# Nanobody variants modelled against a WYL domain-containing protein

The starting design was a 119-residue nanobody (VHH) that could not be placed with confidence on its target, a WYL domain-containing protein. All structures and binding effects described here were computed, and none should be taken as an experimental result.

Target sequence: MSAKQFTSEELETMYEIVRKYKETASESEEEEYDDSYDEYEETIPPKIISSILKKLAQQLPKEAKEEIDKDFLRQKYHIYNNQVDEKVYSTLKSAFELLNTVEISYFDMDSAEFKKREIDIYYTSARYTIGYCHLRKEMRKFRTSRIASAKITDCIYIIPKNFNKNYF

Starting design: EVQLVESGGGLVKPGGSLRLSCAASGFPIQFFTMAWFRQAPGKEREFVSKIDESGSTEYADSVKGRFTISRDNAKNSLYLQMNSLRAEDTAVYYCARISHIWDVIRKIWGQGTLVTVSS

The predicted pose of the binder on its target:
């Protein structure tokens, strides 16, 4: 009996553990610039983590890998996580100031996929963004933390005078 | 206070016409998809028609060509013109405001107005 091969359950568990480490290590990088200089935390180089994840993924059923990755994305964009990418938020504010339609990549919680949307921003803050969605032809309230990227377009819009963010 | 108040229901003979109104307060309807639903006795509430912010309309197959949804943003009111009424159109008709909050479709309902189509 060869002890050299991992079972499917072992491979899935290893992928999940390393994936969790990757997410946690990203958060610790922000804490490494604390004024406390007592100790340096040893971290596994990101290149090694990526290599391990790639090799484990090659041995997993595609469906199992997809479900694990989707679960981590759902945790990242969970309703209690309000972190916003500063570059993305700066772009949203610029589009709003200029009154230019913006193309966003928005995380859909059900499918765990990113969806492209063109929106006319009527209000934006770090918590939420209200805008007219061209695809759905309706006003929507988006969580700003779920906007993964933003690109300003050349299209100009107007905001009706009777708009009030508190209706949303 | 957000409120939707339907009116215009009543008794009408088959083949007749009726116009329903929905007066909205607490918000301007121009920023929302507005819709009509209906519920016949013993049945689940079903979609009838909607009008989006751009003015585009959609109808259930059972009412296409007979019903017309419209709105008046200045009066903050939604309308349903019902022509060629049939007995199966008998139901309580509800006005709804539809919005997308995050990944959730949120509906706010009025109290309903009864339409009875009977000889």
């Amino acid at each position: 009996m060869s002890a050299k091969q991992f079972t499917s359950e072992e491979l899935e568990t290893m992928y999940e553990i390393v994936r969790k480490y990757k997410e946690t290590a990203s958060e610790s990088e922000e804490e490494e610039y604390d004024d406390s200089y007592d100790e340096y935390e040893e971290t596994i180089p990101p290149k090694i983590i990526s290599s391990i994840l790639k090799k484990l993924a090659q041995q997993l059923p595609k469906e199992a890998k997809e479900e694990i990755d989707k679960d981590f994305l759902r945790q990242k964009y969970h309703i209690y996580n309000n972190q916003v990418d500063e570059k993305v938020y700066s772009t949203l504010k610029s589009a709003f100031e200029l009154l230019n339609t913006v193309e966003i990549s928005y995380f859909d919680m059900d499918s765990a996929e990113f969806k492209k949307r063109e929106i006319d921003i009527y209000y934006t803050s770090a918590r939420y963004t209200i805008g007219y969605c061209h695809l759905r032809k309706e006003m929507r309230k988006f969580r700003t933390s779920r906007i993964a990227s933003a690109k300003i377009t050349d299209c100009i819009y107007i905001i009706p005078k009777n708009f009030n963010k508190n209706y949303f | 206070e957000v409120q939707l108040v339907e009116s215009g229901g009543g008794l009408v003979k088959p083949g007749g016409s009726l116009r329903l109104s929905c007066a909205a307060s607490g918000f301007p309807i121009q920023f929302f998809t507005m819709a009509w639903f209906r519920q016949a006795p013993g049945k689940e509430r079903e979609f009838v028609s909607k009008i989006d912010e751009s003015g585009s309309t959609e109808y259930a197959d059972s009412v296409k060509g007979r019903f017309t949804i419209s709105r008046d943003n200045a009066k903050n009111s939604l309308y349903l013109q019902m022509n060629s009424l049939r007995a199966e159109d008998t139901a309580v008709y509800y006005c709804a405001r539809i919005s997308h909050i995050w990944d959730v479709i949120r509906k706010i309902w009025g109290q309903g107005t009864l339409v009875t189509v009977s000889s």

Residues are numbered sequentially along each chain, without an antibody numbering scheme, and all changes were made in the binder.

(1) The first mutant, G26→V + D52→L, altered CDR1 and CDR2 of the starting design, in which neither residue had assignable contacts. The pair was predicted to be beneficial and was carried forward. The binder now took up a defined position, with L52 against target K137, while V26 made no lasting contact. Leucine may suit the aliphatic stem of that lysine, but the two changes were not tested separately.

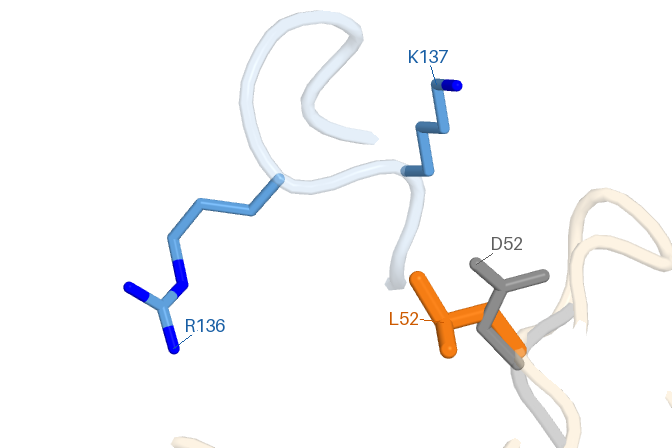
D52→L is shown with target R136 and K137, with the old side chain in gray, the new one in orange and target residues in blue. These views use one predicted model apiece and draw its polar contacts as dashes; the text follows the consensus of the predictions, so the two can differ.

(2) E53→V replaced a CDR2 glutamate that lay against target Y132, E138 and M139 and hydrogen-bonded to the M139 backbone. This mutant scored far above its parent and became the best design so far. V53 still touched Y132 and E138 and formed a main-chain hydrogen bond with the target backbone at K137, although binder T33 lost its hydrogen bond to E138. The gain probably came from removing a negative charge close to E138 and fitting a compact nonpolar group against the target strand.

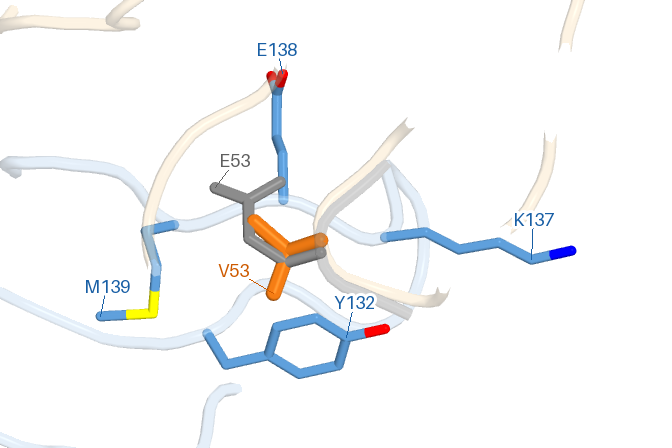
E53→V is shown with target Y132, K137, E138 and M139.

(3) In CDR3, W102→D exchanged a tryptophan that contacted target Y128, K141, F142 and R143 and made backbone hydrogen bonds with R140 and K141. The change was predicted to be neutral and was not adopted. D102 kept the K141 backbone bond, hydrogen-bonded to target Y106 and formed salt bridges with R143 and R146. Binder T33 regained its bond to target E138, while binder D103 left target M109. On this basic surface, charge pairing appeared to compensate for the lost aromatic packing.

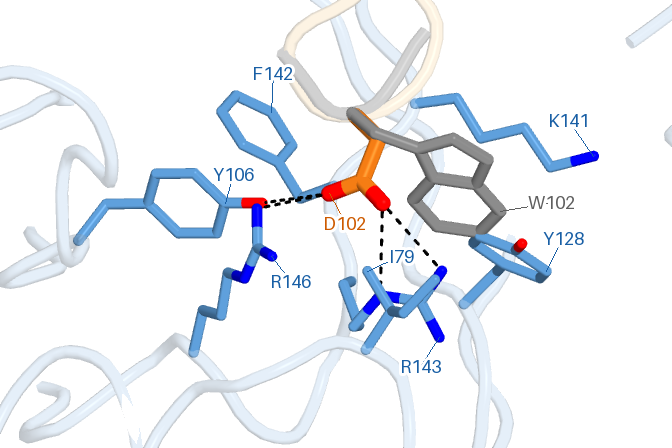
W102→D is shown with target I79, Y106, Y128, K141, F142, R143 and R146.

(4) L52→I + V53→I altered neighbouring CDR2 residues, the first resting on target K137 and the second on Y132 and E138. The combination was computed to be strongly unfavorable and was dropped. The isoleucines kept those contacts and I53 also reached target M139, but the backbone bond to K137 disappeared. Binder F31 and S54 lost touch with target F168 and K137, respectively. Altered branching or added bulk may have displaced the loop, though neither change could be singled out.

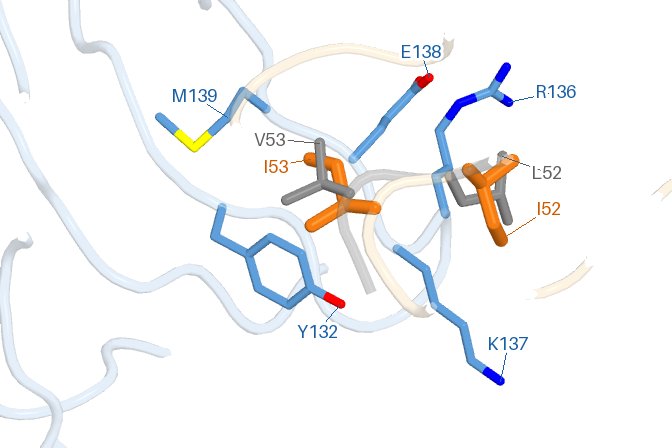
L52→I + V53→I is shown with target Y132, R136, K137, E138 and M139.

(5) F32→W + V53→F enlarged both a CDR1 residue lying against target Y167 and F168 and the valine beside target Y132 and E138. The mutant scored far below the best design so far. W32 kept the same partners, whereas F53 lay against target Y122, Y132 and M139 and gave up the K137 backbone bond. New contacts from binder T33 to target E138 and from binder S54 to target Y132 suggested that CDR2 had shifted, but W32 may also have contributed to the loss.

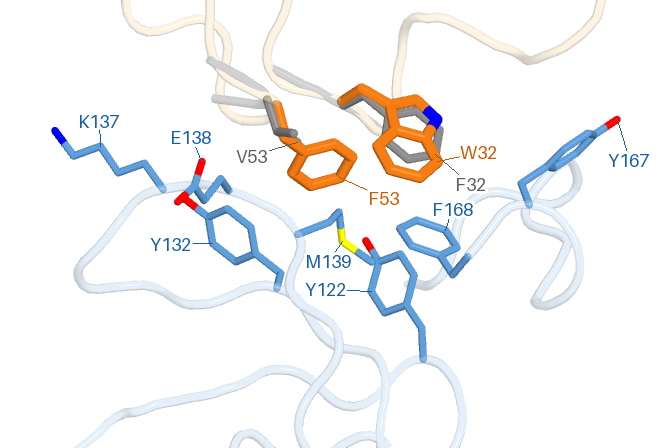
F32→W + V53→F is shown with target Y122, Y132, K137, E138, M139, Y167 and F168.

(6) L52→W put an indole ring where leucine had met target K137. It was predicted to be deleterious, and leucine was retained. W52 touched target R136 as well as K137, but binder S54 parted from K137, binder W102 lost its backbone bond to target R140, and binder D103 left target M109. The larger ring probably gained its extra contact at the cost of fit elsewhere.

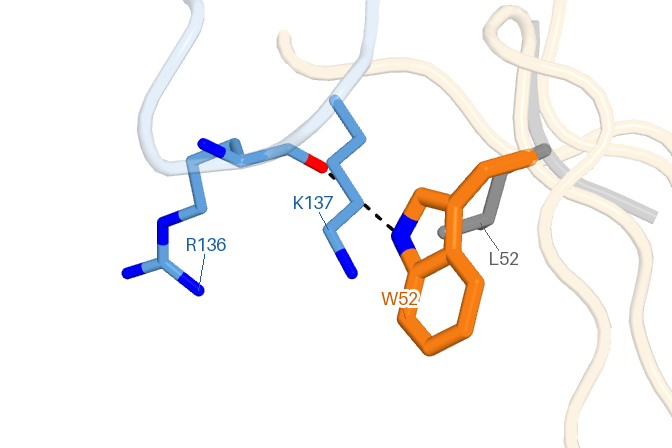
L52→W is shown with target R136 and K137.

(7) D103→L replaced a CDR3 aspartate that touched target M109 and formed a salt bridge with R146, on a target helix. The computed effect was highly unfavorable. The binder could no longer be placed reliably, which suggested that the charge pair helped to anchor it and that a nonpolar side chain of similar shape was no substitute.

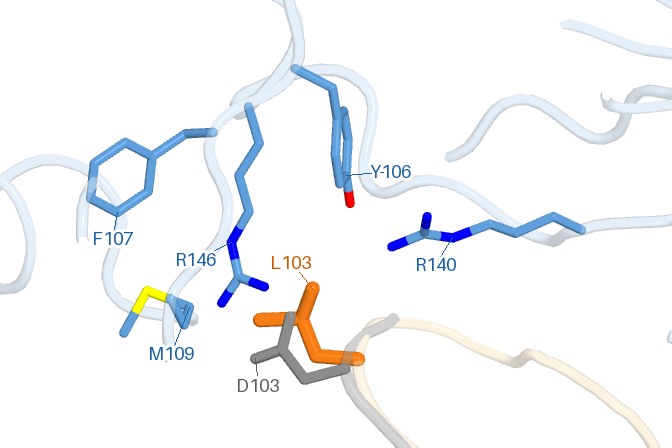
D103→L is overlaid on the earlier design's pose, with target Y106, F107, M109, R140 and R146.

(8) P28→R exchanged a CDR1 proline that rested on target Y167. This mutant scored far below the best design so far. R28 still touched Y167, so the contacts did not explain the result. One possibility is that proline's restricted backbone helped to hold CDR1 in shape.

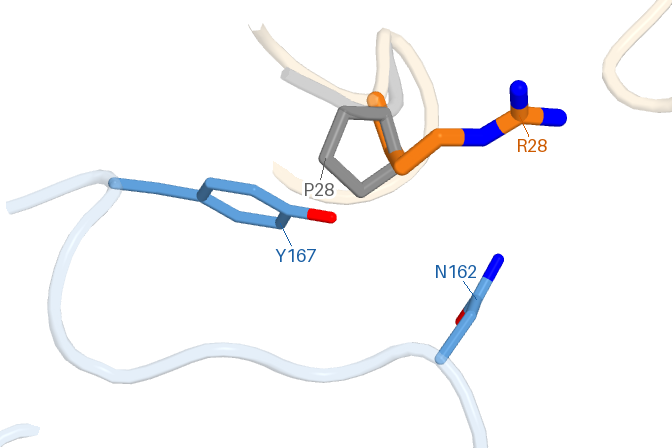
P28→R is shown with target N162 and Y167.

(9) F32→M + R97→I altered the phenylalanine against target Y167 and F168, together with a CDR3 arginine that only grazed Y167. The pair was predicted to be strongly deleterious. M32 kept F168 alone and I97 had no persistent partner, although binder T33 and S54 gained hydrogen bonds to target E138 and the K137 backbone, respectively. Poorer coverage of Y167 was a plausible cause, to which either change could have contributed.

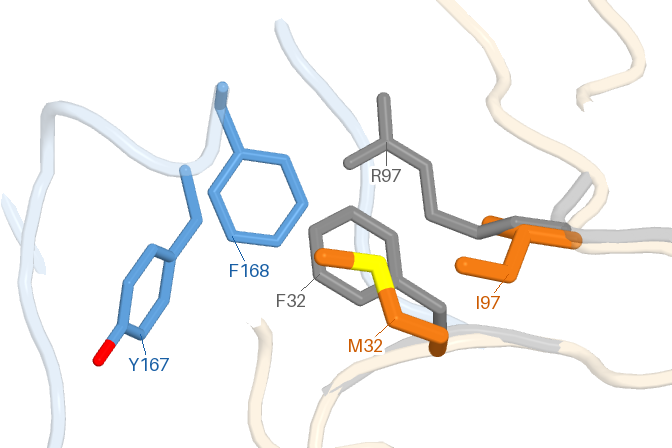
F32→M + R97→I is shown with target Y167 and F168.

(10) D103→I substituted a β-branched nonpolar residue for the aspartate that met target M109 and paired with R146. It was computed to be very unfavorable. As with leucine, no dependable binding geometry emerged, pointing to the missing carboxylate as the likely common cause.

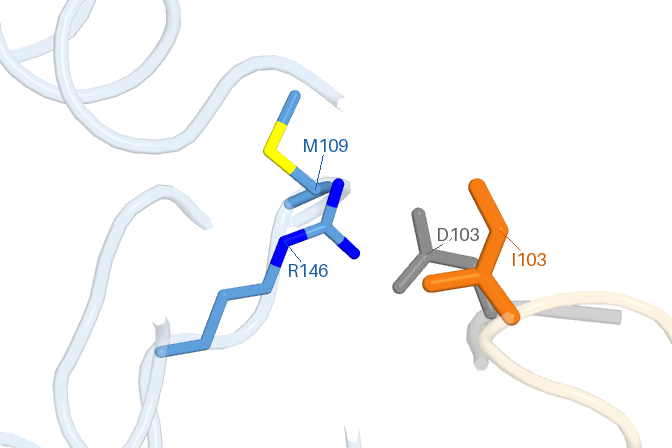
D103→I is shown with target M109 and R146.

(11) R97→Y changed only the arginine that brushed target Y167. The mutant scored below the best design so far. Y97 found no stable contact with the target, and binder D103 lost its contact with target M109. Because R97 had so little direct contact, its role may have been to support the conformation of CDR3.

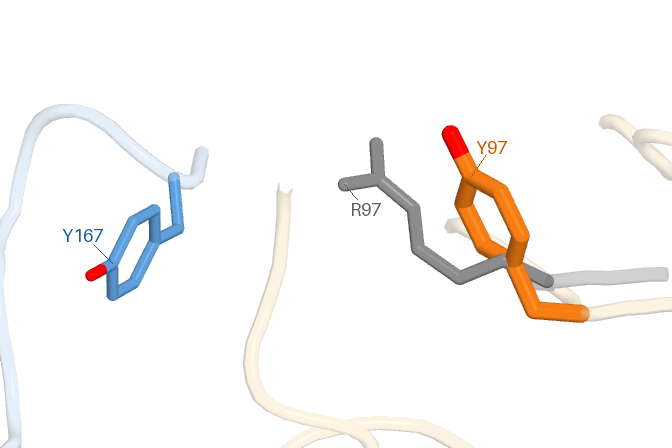
R97→Y is shown with target Y167.

(12) V53→W replaced the valine that sat against target Y132 and E138 and bonded to the K137 backbone. The prediction was strongly deleterious. The complex no longer had a well-defined arrangement, probably because the indole could not fit while CDR2 lay close to the target strand.

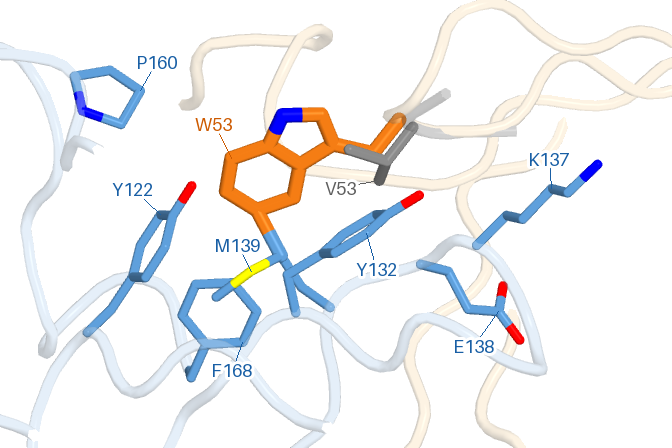
V53→W is shown with target Y122, Y132, K137, E138, M139, P160 and F168.

(13) V53→L + D103→F altered the same valine, beside target Y132 and E138, and the aspartate paired with target R146. Together they scored far below the best design so far, and the binder's position became uncertain. Losing the carboxylate could have been enough, given mutants 7 and 10, so the effect of L53 itself remained unresolved.

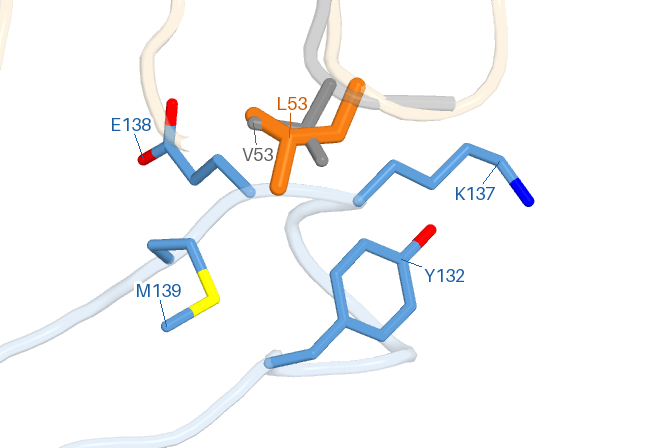
V53→L is shown with target Y132, K137, E138 and M139.

(14) S54→D placed a negative charge at a CDR2 position where serine had touched target K137. The change was predicted to be beneficial, and this mutant became the best design so far. D54 kept the contact and added a salt bridge with K137, the likely source of the gain. CDR3 also adjusted: I101 reached target F168, W102 met target R127 while losing F142 and its backbone bond to R140, and D103 traded target M109 for a hydrogen bond to target Y106.

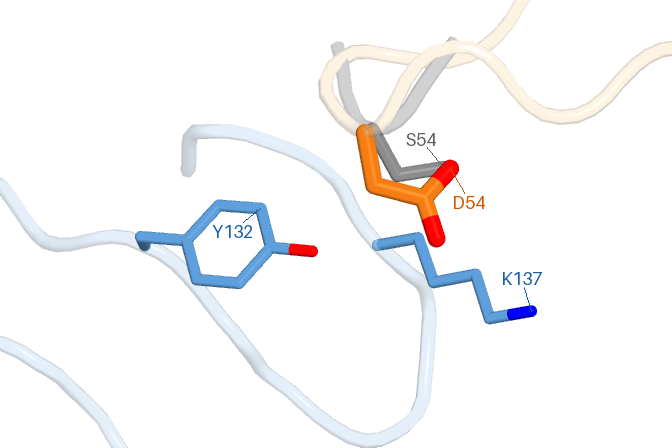
S54→D is shown with target Y132 and K137.

(15) P28→R was made in the design carrying D54, again replacing the proline against target Y167. It was computed to be unfavorable and was not kept. R28 stayed on Y167, which binder F31 now also touched. Binder W102 recovered target R140 and F142, but the new CDR3 contacts with target F168, R127 and Y106 were lost. Proline was thus preferred in both backgrounds, possibly through its effect on loop shape.

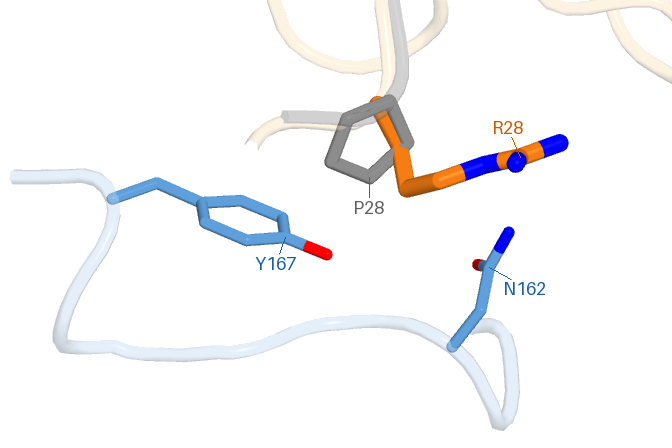
P28→R is shown in the D54 background with target N162 and Y167.

The best design overall was mutant 14, which carried G26→V + D52→L + E53→V + S54→D. It scored far above the starting design, and its interface was predicted with confidence.

Final design: EVQLVESGGGLVKPGGSLRLSCAASVFPIQFFTMAWFRQAPGKEREFVSKILVDGSTEYADSVKGRFTISRDNAKNSLYLQMNSLRAEDTAVYYCARISHIWDVIRKIWGQGTLVTVSS

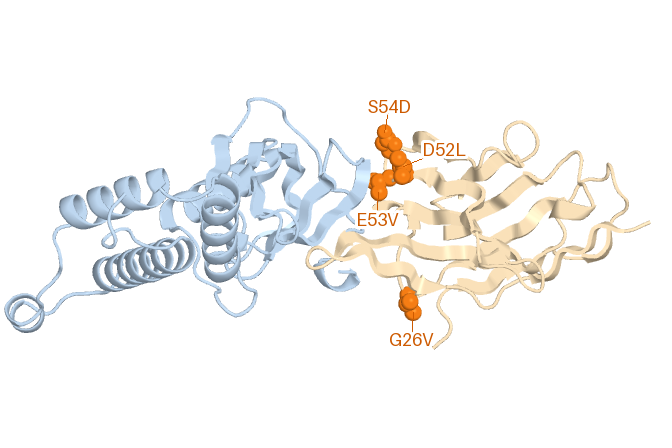
The whole final complex is shown with the target in pale blue, the binder in pale orange and the side chains that differ from the start as orange spheres.

For this target, the predictions favored a CDR2 fitted closely around target K137, with leucine at 52, a compact uncharged valine at 53 making a backbone hydrogen bond, and aspartate at 54 forming a salt bridge. The placement of charge mattered, since an acid was favorable at 54, beside the lysine, but unfavorable at 53, beside target E138. The benefit of L52 over aspartate was never separated from that of V26.

In CDR3, the predictions favored aspartate at 103, which in the final model paired with target R140 and R146 and hydrogen-bonded to target Y106. Binder H100 and W102 bonded to the backbone of target K141, and position 102 accepted either tryptophan packing or aspartate salt bridges. In CDR1, P28 and F32 covered target Y167, with F32 also on F168. Binder Q30 bonded to target N162, and binder F31 lay against target Y122, P160, N162 and F163, but neither position was varied.

The predictions argued against nonpolar replacements at 103, tryptophan at 52 or 53, arginine at 28 and tyrosine at 97. Other enlargements of V53 and replacements of F32 also scored poorly, though they were tested only in combination with a second change.